# Nanobody design against a Streptomyces restriction endonuclease

The target is a restriction endonuclease from Streptomyces, possibly a single domain of it, and the binder is a nanobody (VHH).

Target sequence: MQFQQRETTSEWMVERGNPAKGFAQYAHLGAIDELMEKSPELRATIGTDYMVTPDITVSIPDDSAGLMGGAPWLHAAISCKWTIRSDRVQNIRHEFNGLIRHRRGRQPHLITVTAEPLPSRIVAIARGTGELDAVYHVAYDALDQAVRRVGNEKQLADWEECVNLRRILPYERLAETLIRW

Starting nanobody: QVQLQESGGGLVQAGDSLRLSCAASGRTSSIQEMGWFRQAPGKEREFVAGIGWSTSYTHYADFVKGRFTISRDNVKNTVYLQMNSLKPEDTAVYYCAARKYTYRGGGVEEVIYWGQGTQVTVSS

This is the structural model for those sequences.
């Protein structure tokens, strides 16, 4: 699955595989890495749960003059999953909870992009009390039409609830949403 | 600790180009950003350019924008400053710097490590 973010400002950076500690809200986690190198006992106690590397990061450079400017601000972390089984839902939520708990400063947007064909699986991850903002679907129109054409009353109601609350969105709307936020 | 070794300085004429290198060694896993500062005689040290250690972001001081380019080689743990269209006012000692978070005195602190500097002299 190819994920492309159309850049609408020259200041945004879209990158793959960058660890969260490279961004301003999480830069302090680098000190934990250094401490872990020095102390096997501490490594056994803390583990590596604080280490998160999102599939895709969207960041805003900090142009403030200073000694070295500053680390860019993480605007959004994107988890990219072709399909969403229950184990992948748990992994996404675990990673995003790390980004919520360990930040200092502004909360990044927490987003999943998927091609999952089953509406019930998409609804399952789109619900919840705050681990992610929304699910963006690469074939949204086809899936929406299918649910409306052949879904039973419960399937349609669940789907429409998530769509109306903007928890399930077409992938084409991702850049526009990130610009507004 | 982090050790920084600059190289590539020298005497050049106005309009020439020069490439500085800075190799980082030691405890580099927590480096957040590397960059270059310069200090001319009788003046304060000033920021020139910076680059993220794991990200692609870069920052440039206004006075060098368009003439200088910072880049990195993660395999060699080395940062480069390509200086084009050099002017006599670029004459200075150029210092490599690494910004990282570290654990000191019971807390997490932001620390900057400095190299010894390399002289760049631009004659008219």

The target site spans strand residues M13 and E15, a mostly helical stretch from K21 to K38, and a loop from P61 to P72. Numbering is sequential along each chain, not an antibody scheme. All structures and outcomes here come from modelling, and none has been checked by experiment.

Each variant is built on, and compared with, the best design so far, called the reference. Edits always refer to the nanobody.

## S30->L, G35->A, H59->S

S30->L and G35->A in CDR1, with H59->S in CDR2, give a poorer predicted binder than the start. Neither design docks convincingly, so contacts offer no explanation.

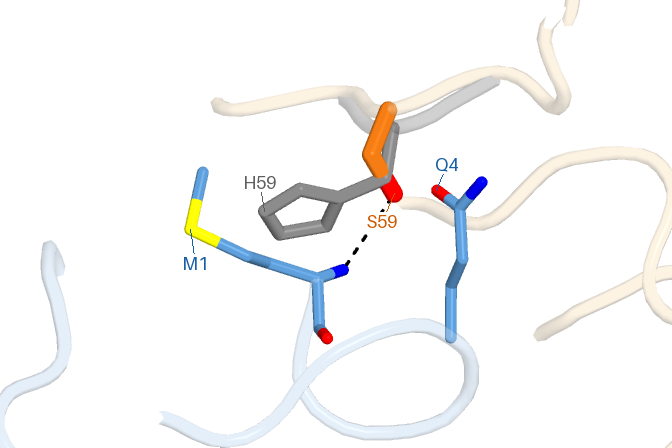
H59->S near target M1 and Q4, with the old binder overlaid on the new pose (old side chain gray, new orange, target blue). Only one of the repeated predictions is pictured each time, with dashes for its possible hydrogen bonds; the text follows the consensus of the predictions, so the two can differ.

## Y57->N, Y101->F

Y57->N in CDR2 and Y101->F in CDR3 are together expected to hurt. One removes a ring and the other a hydroxyl, but there is no reliable pose in which to interpret either loss.

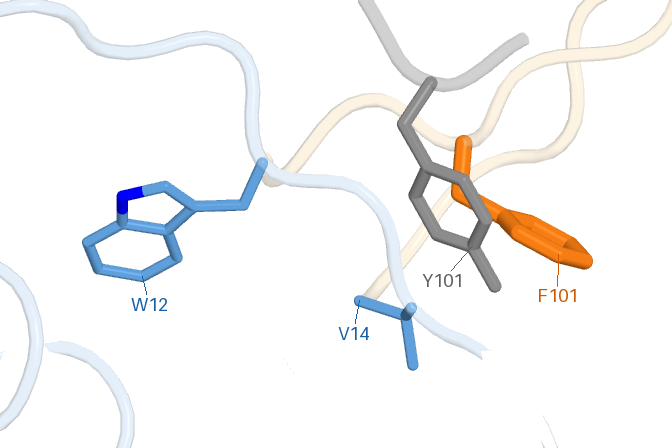
Y101->F near target W12 and V14, with the old binder overlaid.

## Q32->Y, T102->Y

Q32->Y in CDR1 plus T102->Y in CDR3 makes a poorer predicted binder. Even with the added aromatic surface, the nanobody's placement stays uncertain.

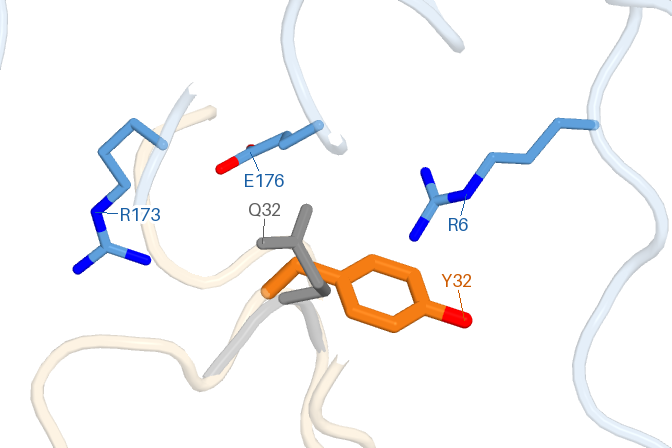
Q32->Y near target R6, R173 and E176, with the old binder overlaid.

## Y57->N

On its own, Y57->N is expected to hurt. This suggests that tyrosine suits the position better than a small amide, though neither pose is trustworthy enough to show why. The start remains the reference.

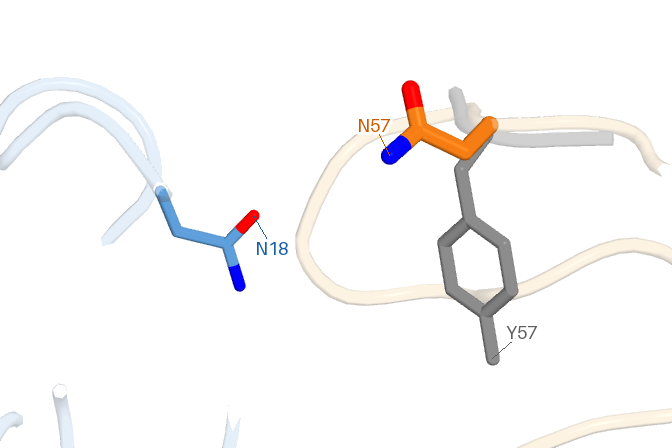
Y57->N near target N18, with the old binder overlaid.

## S54->Y

S54->Y in CDR2 yields a better predicted binder and becomes the reference. The model now settles on a pose, in which Y54 lies against target P19, K21 and G22 and hydrogen-bonds to K21. A broad ring can cover proline and glycine surfaces as serine cannot, which plausibly anchors the loop.

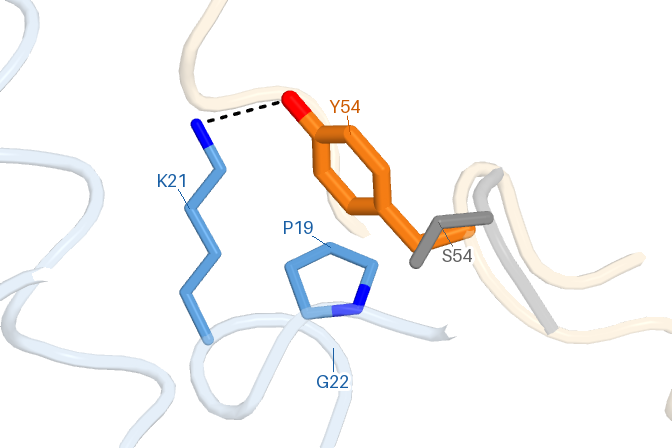
S54->Y with target P19, K21 and G22.

## S30->D, Y54->K, Y103->E

S30->D, Y54->K and Y103->E, adding a charge to each CDR, are expected to hurt badly. The pose becomes unreliable. In the reference, S30 touches target G30, Y54 covers target P19, K21 and G22, and Y103 rests on target L35. Charges probably suit these largely nonpolar contacts poorly, but no single edit can be blamed.

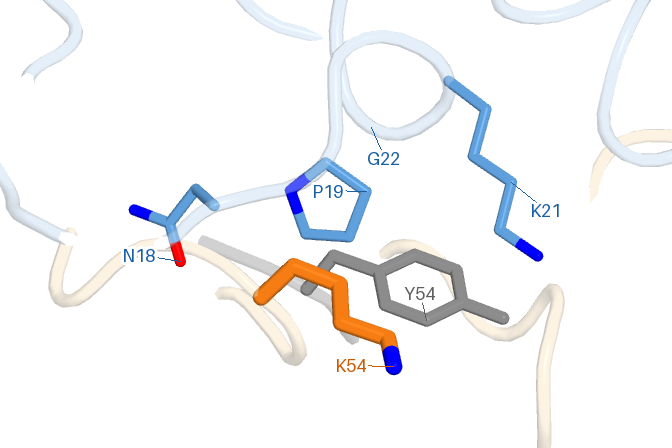
Y54->K with target N18, P19, K21 and G22.

## R27->N, S30->G, Y101->N

R27->N and S30->G in CDR1, with Y101->N in CDR3, produce a better predicted binder and the new reference. N27 still touches target E34, but gives up arginine's salt bridge to E37 and contact with K38. Binder G30 only grazes target G30, while neighbouring S29 gains contact with target D33. N101 swaps packing on target A27 for a hydrogen bond to its backbone. Smaller residues may let the loops fit the helix better, though the credit belongs to the set.

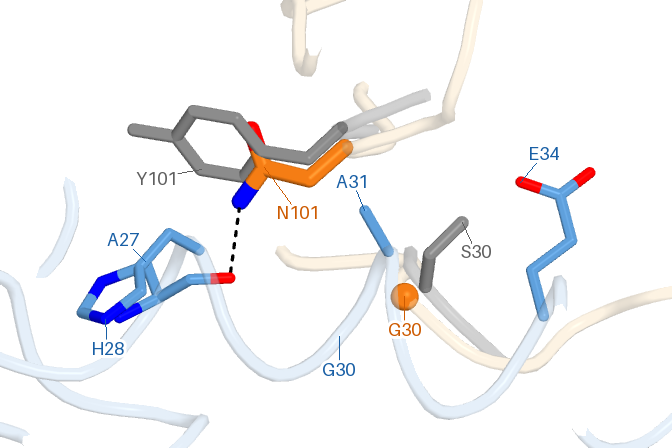
Y101->N and S30->G with target A27, G30, A31 and E34.

## G30->N, Q32->D, T55->Y

The variant with G30->N and Q32->D in CDR1 and T55->Y in CDR2 is a much poorer predicted binder. No dependable pose remains. Q32 in the reference reaches the backbone of target K21 and rests on A27, which a shorter aspartate may not manage. Added bulk could also crowd position 30, or position 55, where threonine meets target F23 and P72.

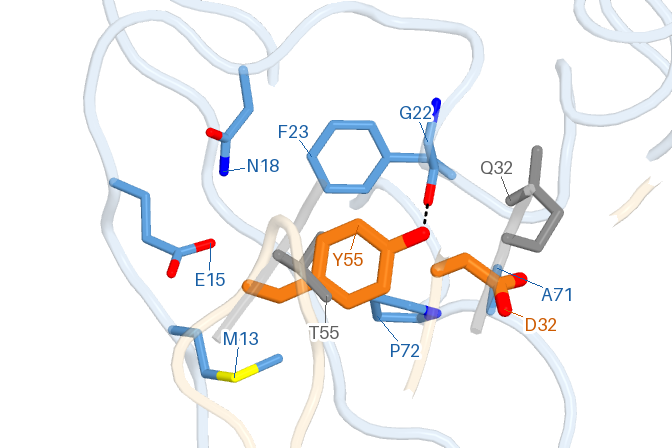
T55->Y and Q32->D with target E15, G22, F23 and P72.

## T55->K, Y103->F

T55->K in CDR2 with Y103->F in CDR3 is expected to hurt. K55 keeps target F23 and P72, adds N18 and forms a salt bridge with E15. F103 extends from target L35 to A31 and I32. However, binder S56 loses its hydrogen bonds to E15, and Y57 leaves target P61. Lysine may be gaining its partner at its neighbours' expense.

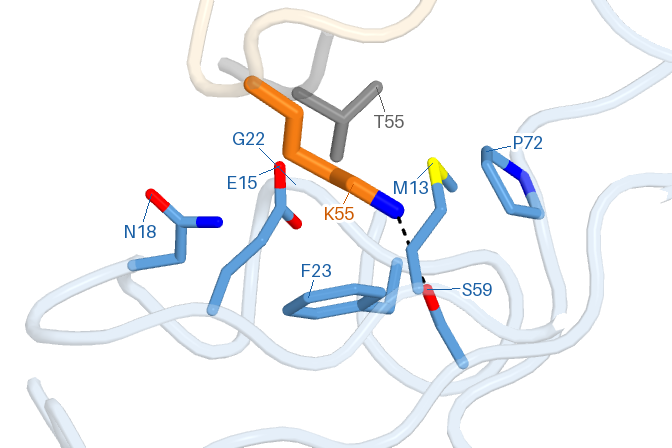
T55->K with target E15, N18, F23 and P72.

## S29->G, Y103->F

Pairing S29->G in CDR1 with Y103->F gives a better predicted binder, and both edits carry forward. Where serine touches target D33 and E34 and hydrogen-bonds to E37, glycine bonds to E37 through its backbone. Binder G30 gains a backbone-to-backbone hydrogen bond with target G30, and N27 gains a bond to the E34 backbone and contact with E37. F103 rests on target A31 instead of L35. CDR1 seems to sit closer to the helix, although neither edit is tested alone.

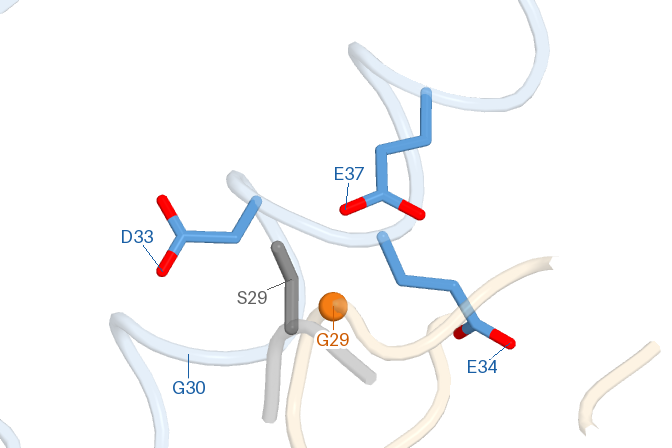
S29->G with target G30, D33, E34 and E37.

## G30->P, Y57->R

G30->P in CDR1 and Y57->R in CDR2 are expected to hurt severely. Docking becomes uncertain. Proline lacks a backbone NH and constrains the loop just where glycine bonds to target G30. Arginine replaces a ring that lies against target M13, S59, P61 and P72 and hydrogen-bonds to S59. Either could be responsible.

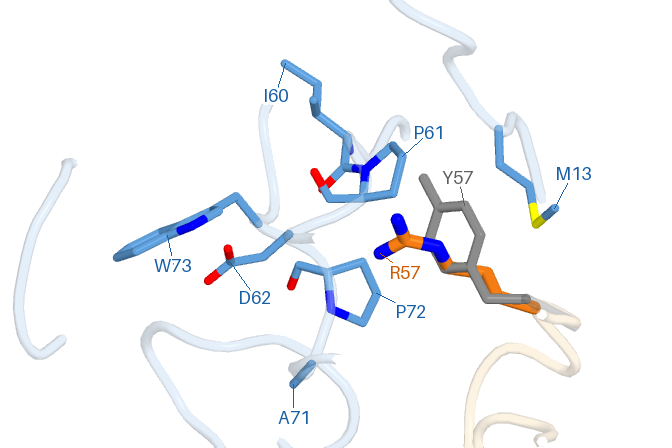
Y57->R near target M13, P61 and P72, overlaid on the reference pose.

## Y57->E

Y57->E alone makes a far poorer predicted binder. The pose is lost, presumably because a carboxylate cannot replace a ring among the target's methionine and prolines. With asparagine also faring worse here, the likely need is for a large aromatic surface.

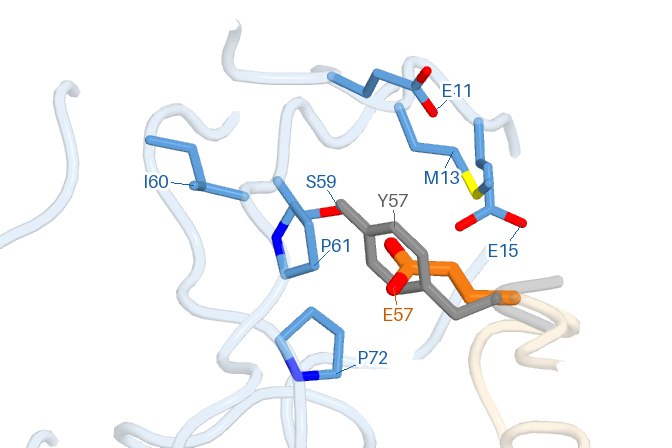
Y57->E near target M13, E15, P61 and P72, overlaid on the reference pose.

## G29->N, T55->A, R99->N

With G29->N, T55->A and R99->N, one in each CDR, the nanobody is a much poorer predicted binder. It has no credible placement. The edits disturb G29's backbone bond to target E37, T55's packing on F23 and R99's bond to the G69 backbone, and their effects cannot be separated.

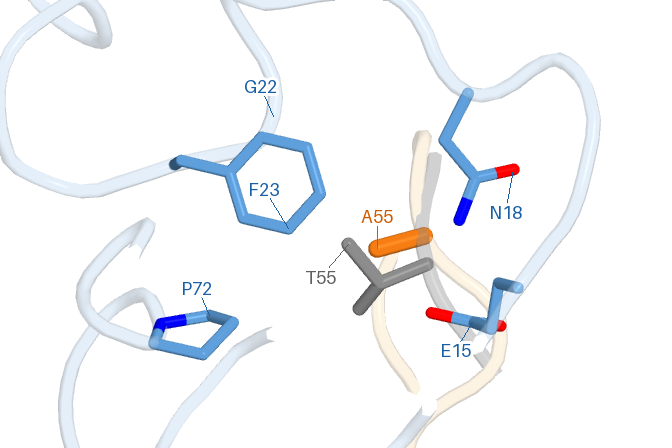
T55->A near target G22, F23 and P72, overlaid on the reference pose.

## N27->K, A97->L

N27->K in CDR1 combined with A97->L in CDR3 is expected to hurt. Lysine abandons asparagine's contacts with target E34 and E37 and lies against K38, a like charge. Leucine meets target M68 more fully than alanine, but binder F37 loses M68 and R99 loses its bond to target G69. The leucine may displace the target loop.

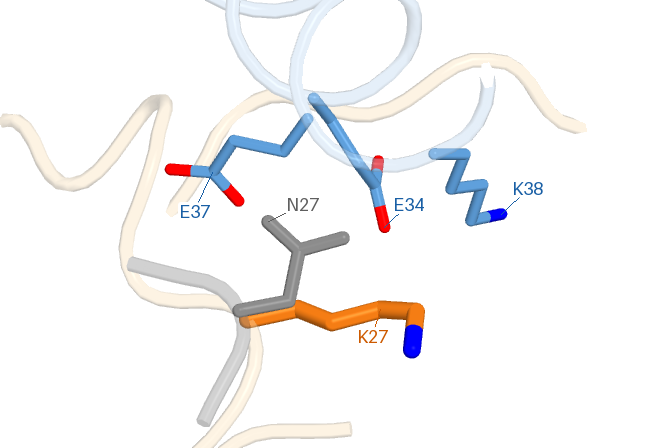
N27->K with target E34, E37 and K38.

## G30->E, E33->Y

G30->E and E33->Y, both in CDR1, result in a far poorer predicted binder. The model no longer places it with confidence. Glutamate brings bulk and negative charge to a close backbone contact with target G30, near the target's acidic D33 and E34. Tyrosine may also be too large where binder E33 meets target M68.

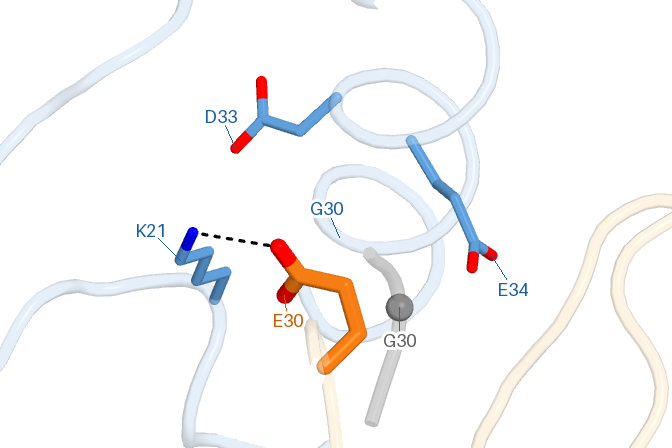
G30->E with target K21, G30, D33 and E34.

## E33->I, T102->K

E33->I in CDR1 and T102->K in CDR3 deliver a far better predicted binder, which becomes the reference. Isoleucine keeps target M68 and adds G70, removing a charge from a nonpolar contact. K102 turns threonine's hydrogen bond with target E34 into a salt bridge, despite the nearby positive K38. Binder K100 stops packing on E34, but new hydrogen bonds join N27 to target E34, Y54's backbone to N18, and Y57 to D63. Both edits look chemically apt, and their shares are unknown.

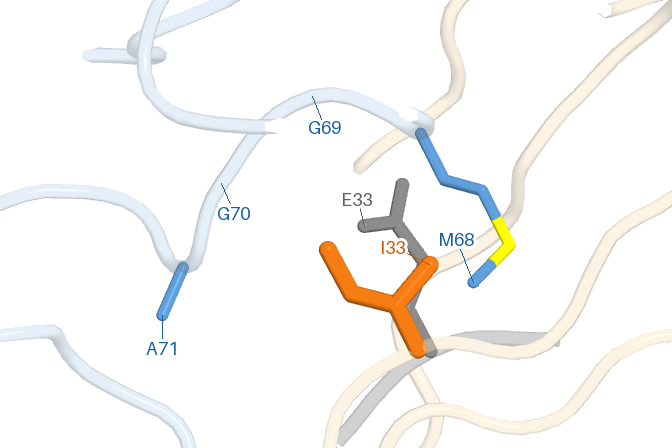
E33->I with target M68, G69, G70 and A71.

## G50->F, T58->I

G50->F and T58->I, both in CDR2, are expected to hurt greatly. Glycine only brushes target M68, whereas phenylalanine presses on M68 and G69. Isoleucine loses threonine's faint contact with target D63. CDR1 and CDR3 gain a little on the helix, but binder F47, Y57 and H59 lose target M68, G69 and D63 respectively. The new ring probably takes space that the target loop needs.

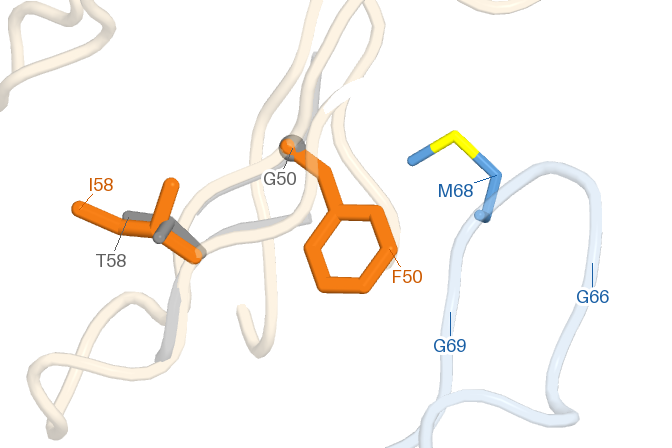
G50->F and T58->I with target G66, M68 and G69.

## G29->N, F103->L

G29->N in CDR1 with F103->L in CDR3 gives a much poorer predicted binder. Asparagine turns glycine's light touch on the helix into packing on target D33 and E34 and a hydrogen bond to E37. Yet binder N27 loses the E34 backbone and E37, and T55 leaves target G22. Leucine keeps phenylalanine's partners, target A31, I32 and L35. A side chain at 29 may push CDR1 outward, though the smaller residue at 103 could contribute too.

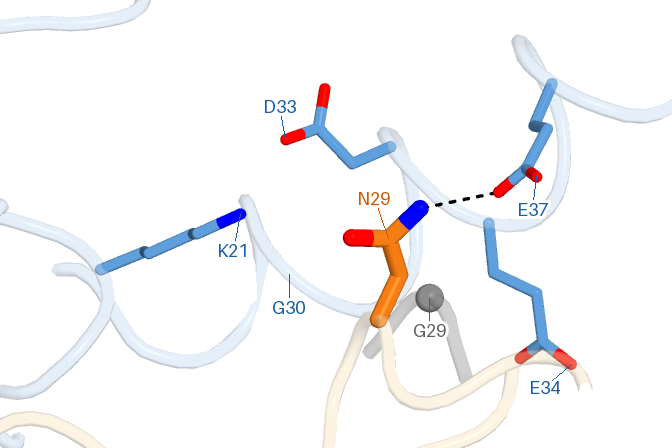
G29->N with target G30, D33, E34 and E37.

## The final design

The best design carries R27->N, S29->G, S30->G, E33->I, S54->Y, Y101->N, T102->K and Y103->F. It is a far better predicted binder than the start, with a confidently modelled interface.

Final nanobody: QVQLQESGGGLVQAGDSLRLSCAASGNTGGIQIMGWFRQAPGKEREFVAGIGWYTSYTHYADFVKGRFTISRDNVKNTVYLQMNSLKPEDTAVYYCAARKNKFRGGGVEEVIYWGQGTQVTVSS

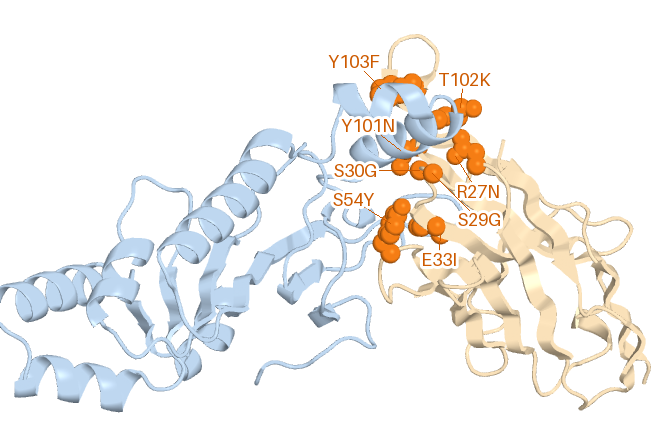
The final complex, with the target pale blue, the binder pale orange and side chains that differ from the start as orange spheres.

## What the predictions favor

In CDR2, the predictions favor tyrosine at 54, over target P19, K21 and G22, and at 57, among target M13, P61 and P72. These preferences are the firmest, since single edits support them. Between the rings, small polar T55 and S56 meet target F23 and E15.

Along the target helix, they favor a compact CDR1, with N27 bonding to target E34, glycines at 29 and 30, and Q32 reaching the K21 backbone. CDR3 supplies N101 for the A27 backbone, lysines at 100 and 102 for E34, and nonpolar F103 for A31, I32 and L35. Target M68 sits among binder I33, F37, F47 and A97, while R99 holds the G69 backbone.

The models argue against charge at 54 or 57, and against added bulk at 29, 30, 50 or 97, although most of that evidence comes from combined edits. A new contact tends not to pay when neighbouring residues lose theirs.